Client: The target is Peptidase E from a Flavobacteriaceae bacterium: MMYKINVFFISTGFVLWTLMNFSQTRALTQSQVHKFYVSTANIEFNPSTNNLEIIQRIFTDDIENLLRARYGAQIKLGAVNEAEENAELIKRYVLNQWTIKNNNQDLVLNYLGHQYDIDQVKIFIEVPINGSLAELFFENKTLFDLTSDQQNILHVKVGDERKSLLLFSENPNGVLNFN

The starting design is a 63-residue minibinder: MIVYDSPESKERFDRIAKRIDKYPTFAEWMDDMLENDEIVLTGDTTEEDLDELIERWLKEFKS

How does it sit?

Consultant: Every structure and outcome here is computed, with no laboratory measurement behind it. The binder's opening strand pairs with the target's backbone at Leu112, His114 and Tyr116. Its first helix lays Phe13, Ile16, Ala17 and Ile20 over a patch around target Ile55 and Phe124, with salt bridges along the edges.

Client: The first trial puts lysine in place of Glu47 and Arg56, and tyrosine in place of Trp57 and Phe61, all in the binder's third helix. Only Trp57 reaches the target, grazing Arg162. Any binding benefit?

Consultant: Yes, a predicted benefit, so this becomes the working design. The pose shifts: Tyr57 rests on target Ile153 and hydrogen-bonds to His155, while Tyr61 lies against His155, Arg162 and Lys163. The lysines make no lasting contact, so the tyrosines probably matter more, though nothing is isolated.

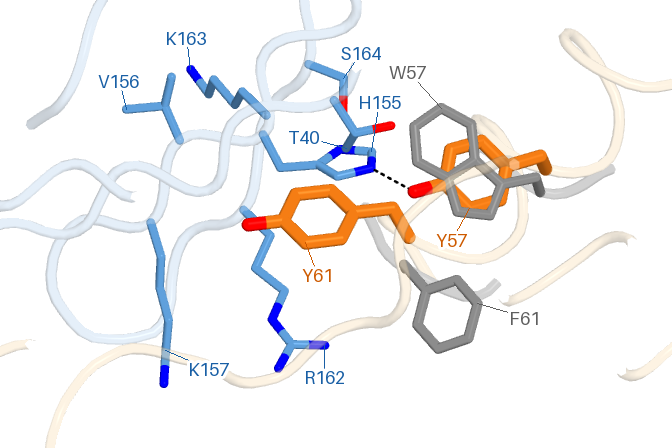
Tyrosines in place of Trp57 and Phe61 near target His155 and Arg162, with old side chains gray, new ones orange and target residues blue. In every panel, a dashed line is a polar contact in that particular model; the discussion ignores those that don't recur across predictions.

Client: Take alanine in place of Val3, tryptophan in place of Asp21, glutamate in place of Ala27 and methionine in place of Gly43. The originals touch target His114, Arg162, Phe59 and His34, respectively. Would the grip loosen?

Consultant: Yes, it is predicted to. Ala3 keeps the strand pairing and Glu27 adds target Gln120, but Trp21 gives up a salt bridge and Met43 a backbone hydrogen bond. Either loss could contribute.

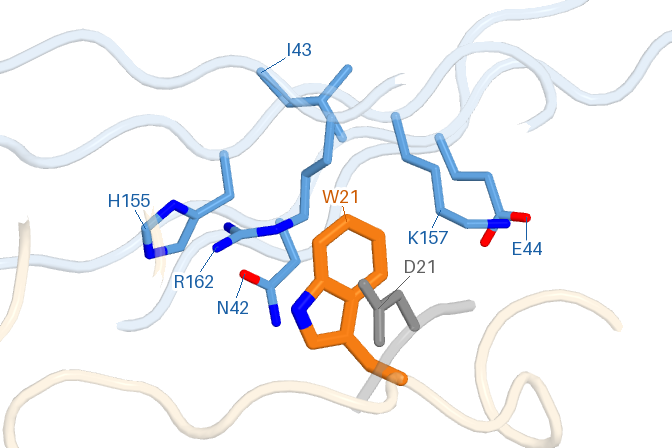
Tryptophan in place of Asp21, near target Asn42, Glu44 and Arg162.

Client: Should tyrosine in place of Phe13 and glutamine in place of Ile20 go into affinity maturation? Phe13 covers target Leu112 and Phe124; Ile20 spans Glu44, Ile54 and Ile55.

Consultant: No, they seem to undermine predicted binding. Tyr13 keeps its neighbors, while Gln20 touches fewer despite a new hydrogen bond to target Glu53's backbone. Added polarity may suit this greasy patch poorly.

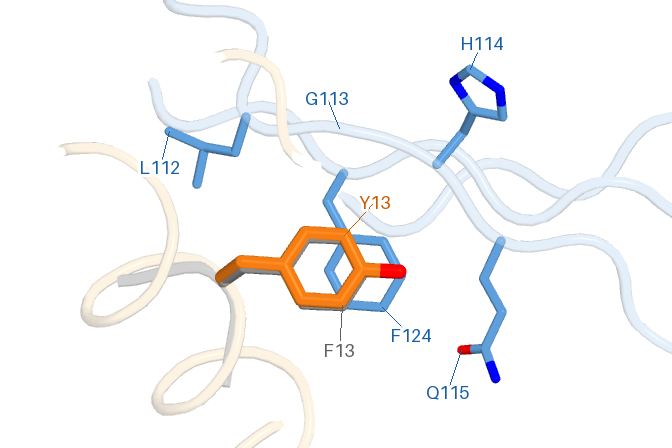
Tyrosine in place of Phe13, near target Leu112 and Phe124.

Client: Now tyrosine in place of Phe13 comes with isoleucine in place of Leu34, phenylalanine in place of Tyr57 and arginine in place of Leu58. Tyr57 and Leu58 share target Ile153; Leu34 has no steady partner. Better binding?

Consultant: No, modelled binding is worse. The pose shifts and positions 57 and 58 both disengage. Losing the hydroxyl that can bond to target His155, and putting a charge where leucine met Ile153, are plausible causes.

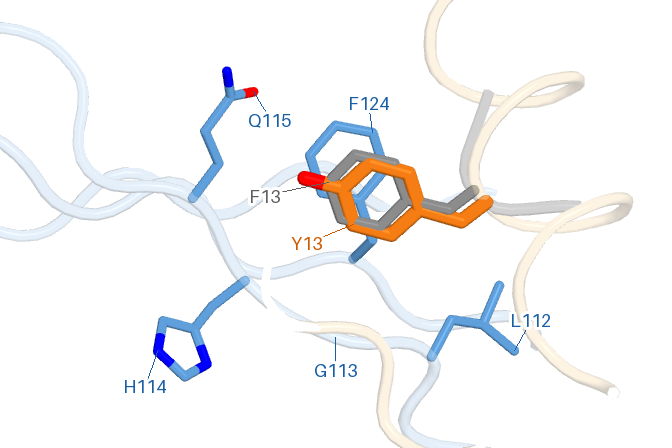
Tyrosine in place of Phe13, beside target His114 and Phe124.

Client: With leucine in place of Ala17, which touches target Phe124, and glycine in place of Asp51, which brushes Gln151, is less affinity retained?

Consultant: No, predicted affinity is about the same. Leu17 still meets only Phe124, so its bulk apparently adds little, and Gly51 surrenders a marginal contact.

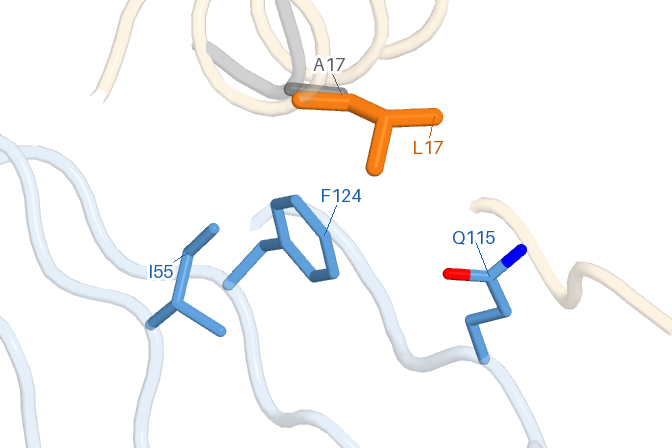
Leucine in place of Ala17, near target Ile55 and Phe124.

Client: Any benefit from glutamate in place of Asp44 and tryptophan in place of Tyr57? The originals contact target His34 and the Ile153–His155 pair, respectively.

Consultant: None; they are a predicted liability. Glu44 leaves His34, and Trp57 keeps Ile153 but trades His155 for Thr40. That fits a role for the tyrosine's hydrogen bond, without isolating it.

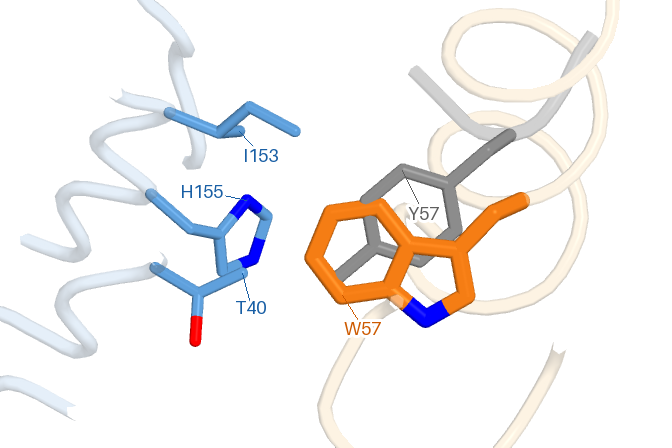
Tryptophan in place of Tyr57, near target Thr40, Ile153 and His155.

Client: Consider tyrosine in place of Asp37, leucine in place of Thr45, serine in place of Lys47 and glutamine in place of Tyr61. Asp37 pairs with target Arg26, Thr45 grazes His34, Lys47 is free and Tyr61 covers His155, Arg162 and Lys163. Would the grip weaken?

Consultant: No, the predicted grip holds about level. Gln61 disengages, but in a shifted pose Tyr37 takes over those three partners, and Leu45 finds target Phe168. One ring may be standing in for another.

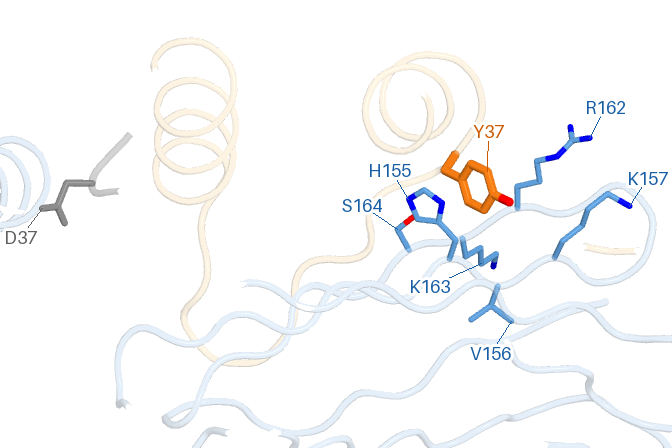
Tyrosine in place of Asp37, near target His155, Arg162 and Lys163.

Client: Are threonine in place of Val3 and histidine in place of Asp44 worth advancing? The originals touch target His114 and His34, respectively.

Consultant: They are optional; predicted binding seems unaffected. Thr3, shaped like valine, preserves the strand pairing. His44 loses His34, suggesting that contact is dispensable.

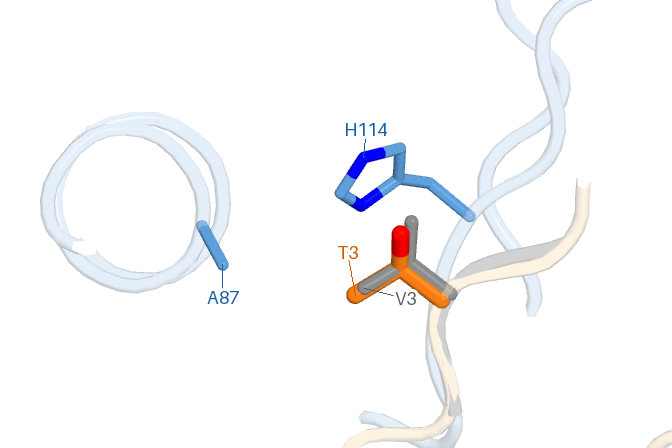
Threonine in place of Val3, near target Ala87 and His114.

Client: Do threonine in place of Ile2 and serine in place of Thr25 improve binding? Ile2 leans on target Gln115, and Thr25 on Thr40 and Arg57.

Consultant: Yes, predicted binding goes up, and this becomes the working design. Thr2 hydrogen-bonds to Gln115, while Ser25 keeps its partners and bonds to Gln120. Binder Asp21 also regains salt bridges with target Arg57 and Lys122. Small hydroxyl side chains plausibly suit these glutamines, though neither substitution is tested alone.

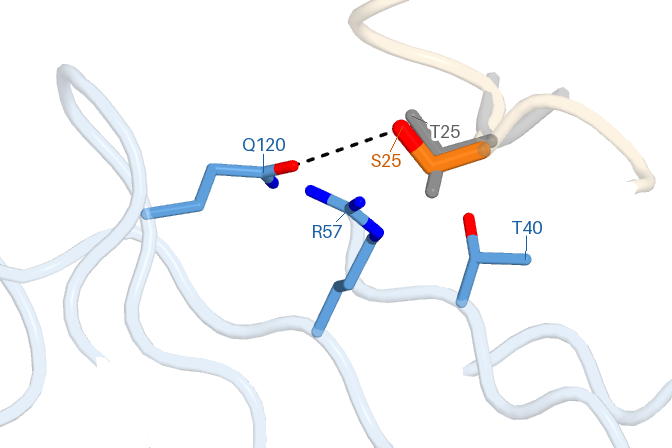
Serine in place of Thr25, near target Thr40, Arg57 and Gln120.

Client: On that design, does leucine in place of Ala17, with alanine in place of Glu48, cost affinity? Ala17 touches target Phe124, and Glu48 has no partner.

Consultant: No, computed affinity is much the same. Leu17 again finds only Phe124 and Ala48 stays clear, so both positions appear tolerant.

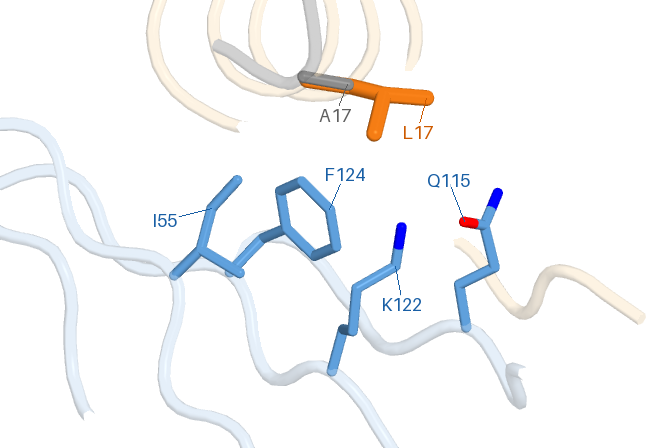
Leucine in place of Ala17, near target Lys122 and Phe124.

Client: Any gain from tyrosine in place of Asp5, threonine in place of Arg19, tryptophan in place of Ala27 and phenylalanine in place of Ile39? Asp5 and Arg19 form salt bridges with target Lys91 and Glu53; Ala27 touches Phe36 and Phe59, and Ile39 touches Val7.

Consultant: None; the set is predicted to hurt. All three rings add contacts, but both salt bridges vanish and Thr19 hardly reaches the target. Extra packing apparently cannot replace those charge pairs.

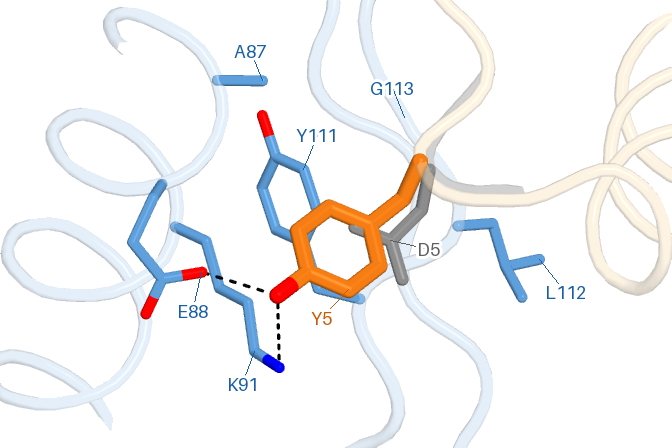
Tyrosine in place of Asp5, near target Glu88 and Lys91.

Client: Would serine in place of Ala27 and phenylalanine in place of Tyr61 loosen the grip? Ala27 sits against target Phe36 and Phe59, and Tyr61 against His155, Arg162 and Lys163.

Consultant: Yes, the modelled grip loosens. Ser27 loses Phe36 and Phe61 loses Lys163. Perhaps a hydroxyl is unwelcome among the aromatic rings yet useful beside the basic residues.

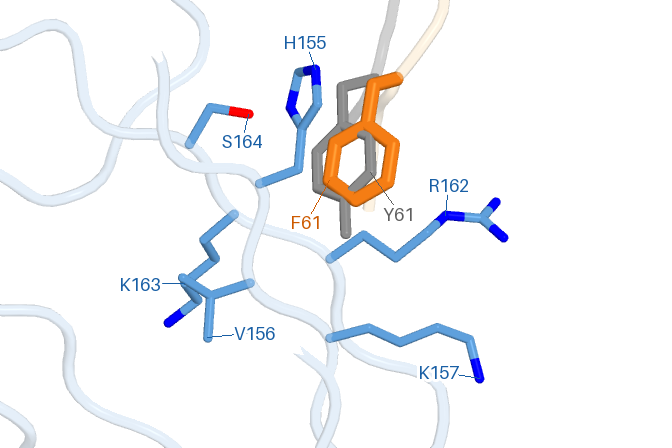
Phenylalanine in place of Tyr61, near target His155, Arg162 and Lys163.

Client: Should tyrosine in place of Arg19 and tryptophan in place of Asp21 go forward? Arg19 pairs with target Glu53 and bonds to Phe45's backbone; Asp21 pairs with Arg57 and Lys122.

Consultant: No, they appear to weaken predicted binding. Tyr19 only skims target Glu44, and Trp21 settles against His155, Lys157 and Arg162. The lost salt bridges are the likely cost.

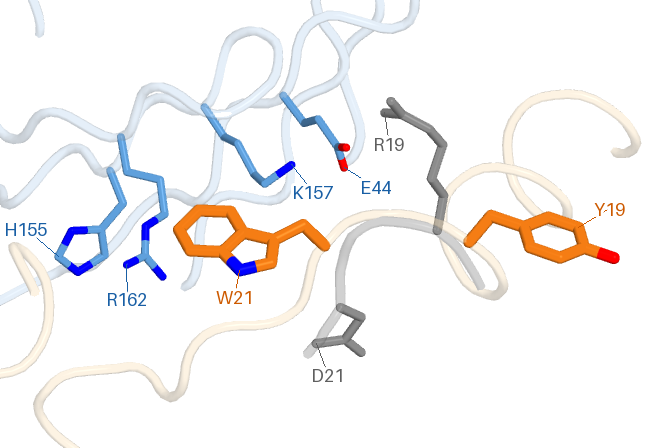
Tyrosine in place of Arg19 and tryptophan in place of Asp21, near target Glu44 and Arg162.

Client: Is binding better with glutamate in place of Ser25 and lysine in place of Leu34? Ser25 bonds to target Gln120, and Leu34 contacts Arg26 and Thr29.

Consultant: No, it is predicted to be worse. The pose shifts, Glu25 abandons the serine's partners for target Arg162, and Lys34 detaches. One new salt bridge seems poor compensation.

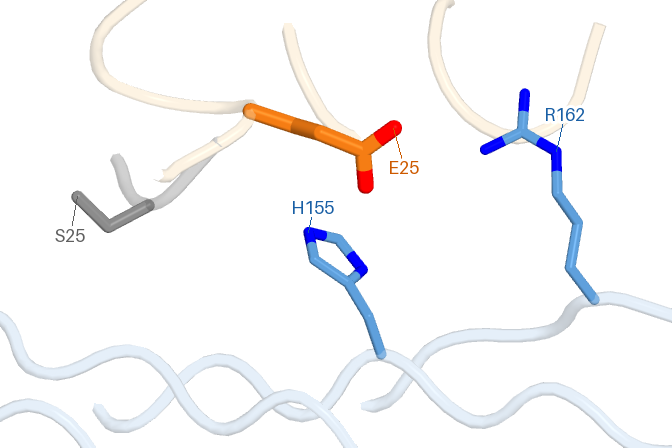
Glutamate in place of Ser25, near target His155 and Arg162.

Client: Take methionine in place of Asp5, alanine in place of Arg19, valine in place of Glu35 and serine in place of Tyr57. The originals engage target Lys91, Glu53, Arg26 and His155, respectively. Is less affinity retained?

Consultant: Yes, far less is predicted, and the binder adopts a different pose. Met5 and Ala19 make only glancing contact, Val35 makes none, and Ser57 lands on target Phe36. Removing several widely spaced anchors together probably explains the large drop.

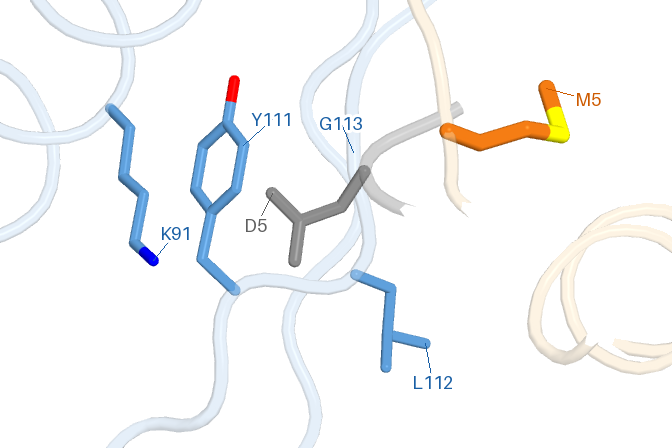
Methionine in place of Asp5, near target Lys91 and Leu112.

Client: Any benefit from lysine in place of Arg15, phenylalanine in place of Tyr23, tyrosine in place of Phe26 and glutamine in place of Tyr61? Arg15 pairs with target Glu126, Phe26 nestles among Phe36, Val38 and Ile153, and both original tyrosines touch His155.

Consultant: None; the prediction marks them as a liability. Lys15 loses the salt bridge, Phe23 moves to target Arg162, and Tyr26 loses Phe36. Gln61 keeps His155 but drops Lys163. Several small losses may be adding up.

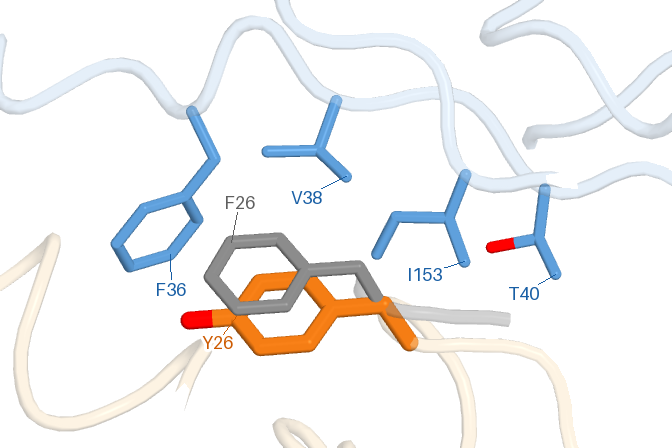
Tyrosine in place of Phe26, near target Phe36, Val38 and Ile153.

Client: Would methionine in place of Glu28 and phenylalanine in place of Leu50 reduce the grip? Glu28 pairs with target Arg57 but lies near Asp117; Leu50 touches Phe36 and Val38.

Consultant: No, the expected grip is about unchanged. Met28 still rests on Arg57, and relief from Asp117's like charge may offset the lost salt bridge. Phe50 trades Val38 for His34.

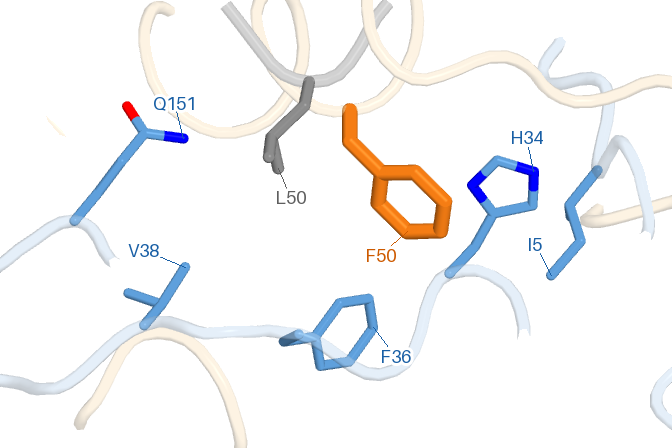
Phenylalanine in place of Leu50, near target His34, Phe36 and Val38.

Client: Should we advance tryptophan in place of Met1 and Asp5, tyrosine in place of Ser9 and glutamine in place of Glu48? Met1 touches target Tyr116, Asp5 pairs with Lys91, Ser9 touches Leu112 and Glu48 is free.

Consultant: No, they seem to reduce predicted binding. The rings touch more of the target and the strand stays paired, but the Lys91 salt bridge goes, as do contacts from binder Ile39 and Val40. Bulk here may disturb the fit elsewhere.

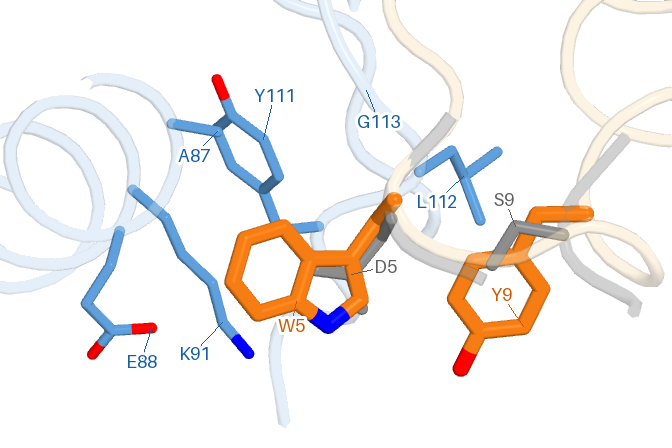
Tryptophan in place of Asp5 and tyrosine in place of Ser9, near target Lys91 and Tyr111.

Client: Which design comes out best overall?

Consultant: The one carrying Thr2, Ser25, Lys47, Lys56, Tyr57 and Tyr61, from the first and ninth trials. Its modelled interface is confident and far better than the starting one: MTVYDSPESKERFDRIAKRIDKYPSFAEWMDDMLENDEIVLTGDTTKEDLDELIEKYLKEYKS

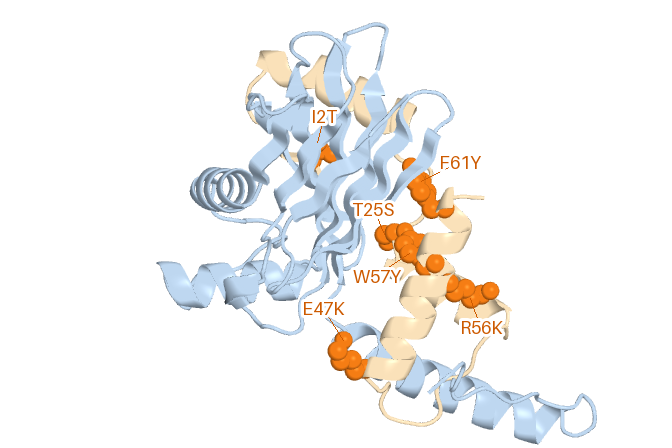
The final complex, with the target pale blue, the binder pale orange and side chains that differ from the start as orange spheres.

Client: So what does this target want?

Consultant: The predictions favor a strand paired along target Leu112 to Tyr116, with nonpolar binder Phe13, Ile16 and Ile20 over the Ile55 and Phe124 patch, and Phe26 and Ala27 against Phe36. They favor matched charges around these: binder Asp5 for target Lys91, Arg15 for Glu126, Arg19 for Glu53, and Asp21 for Arg57 and Lys122. Small hydroxyl side chains at binder positions 2 and 25 appear to suit target Gln115 and Gln120, and tyrosines at 57 and 61 the surface around His155. Positions 3, 17 and 48 look forgiving.

Because substitutions come in groups, these preferences are inferences. The predictions argue against trading the charges at 5, 19 and 21 for bulky rings, adding polarity to the nonpolar patches, or replacing Tyr57.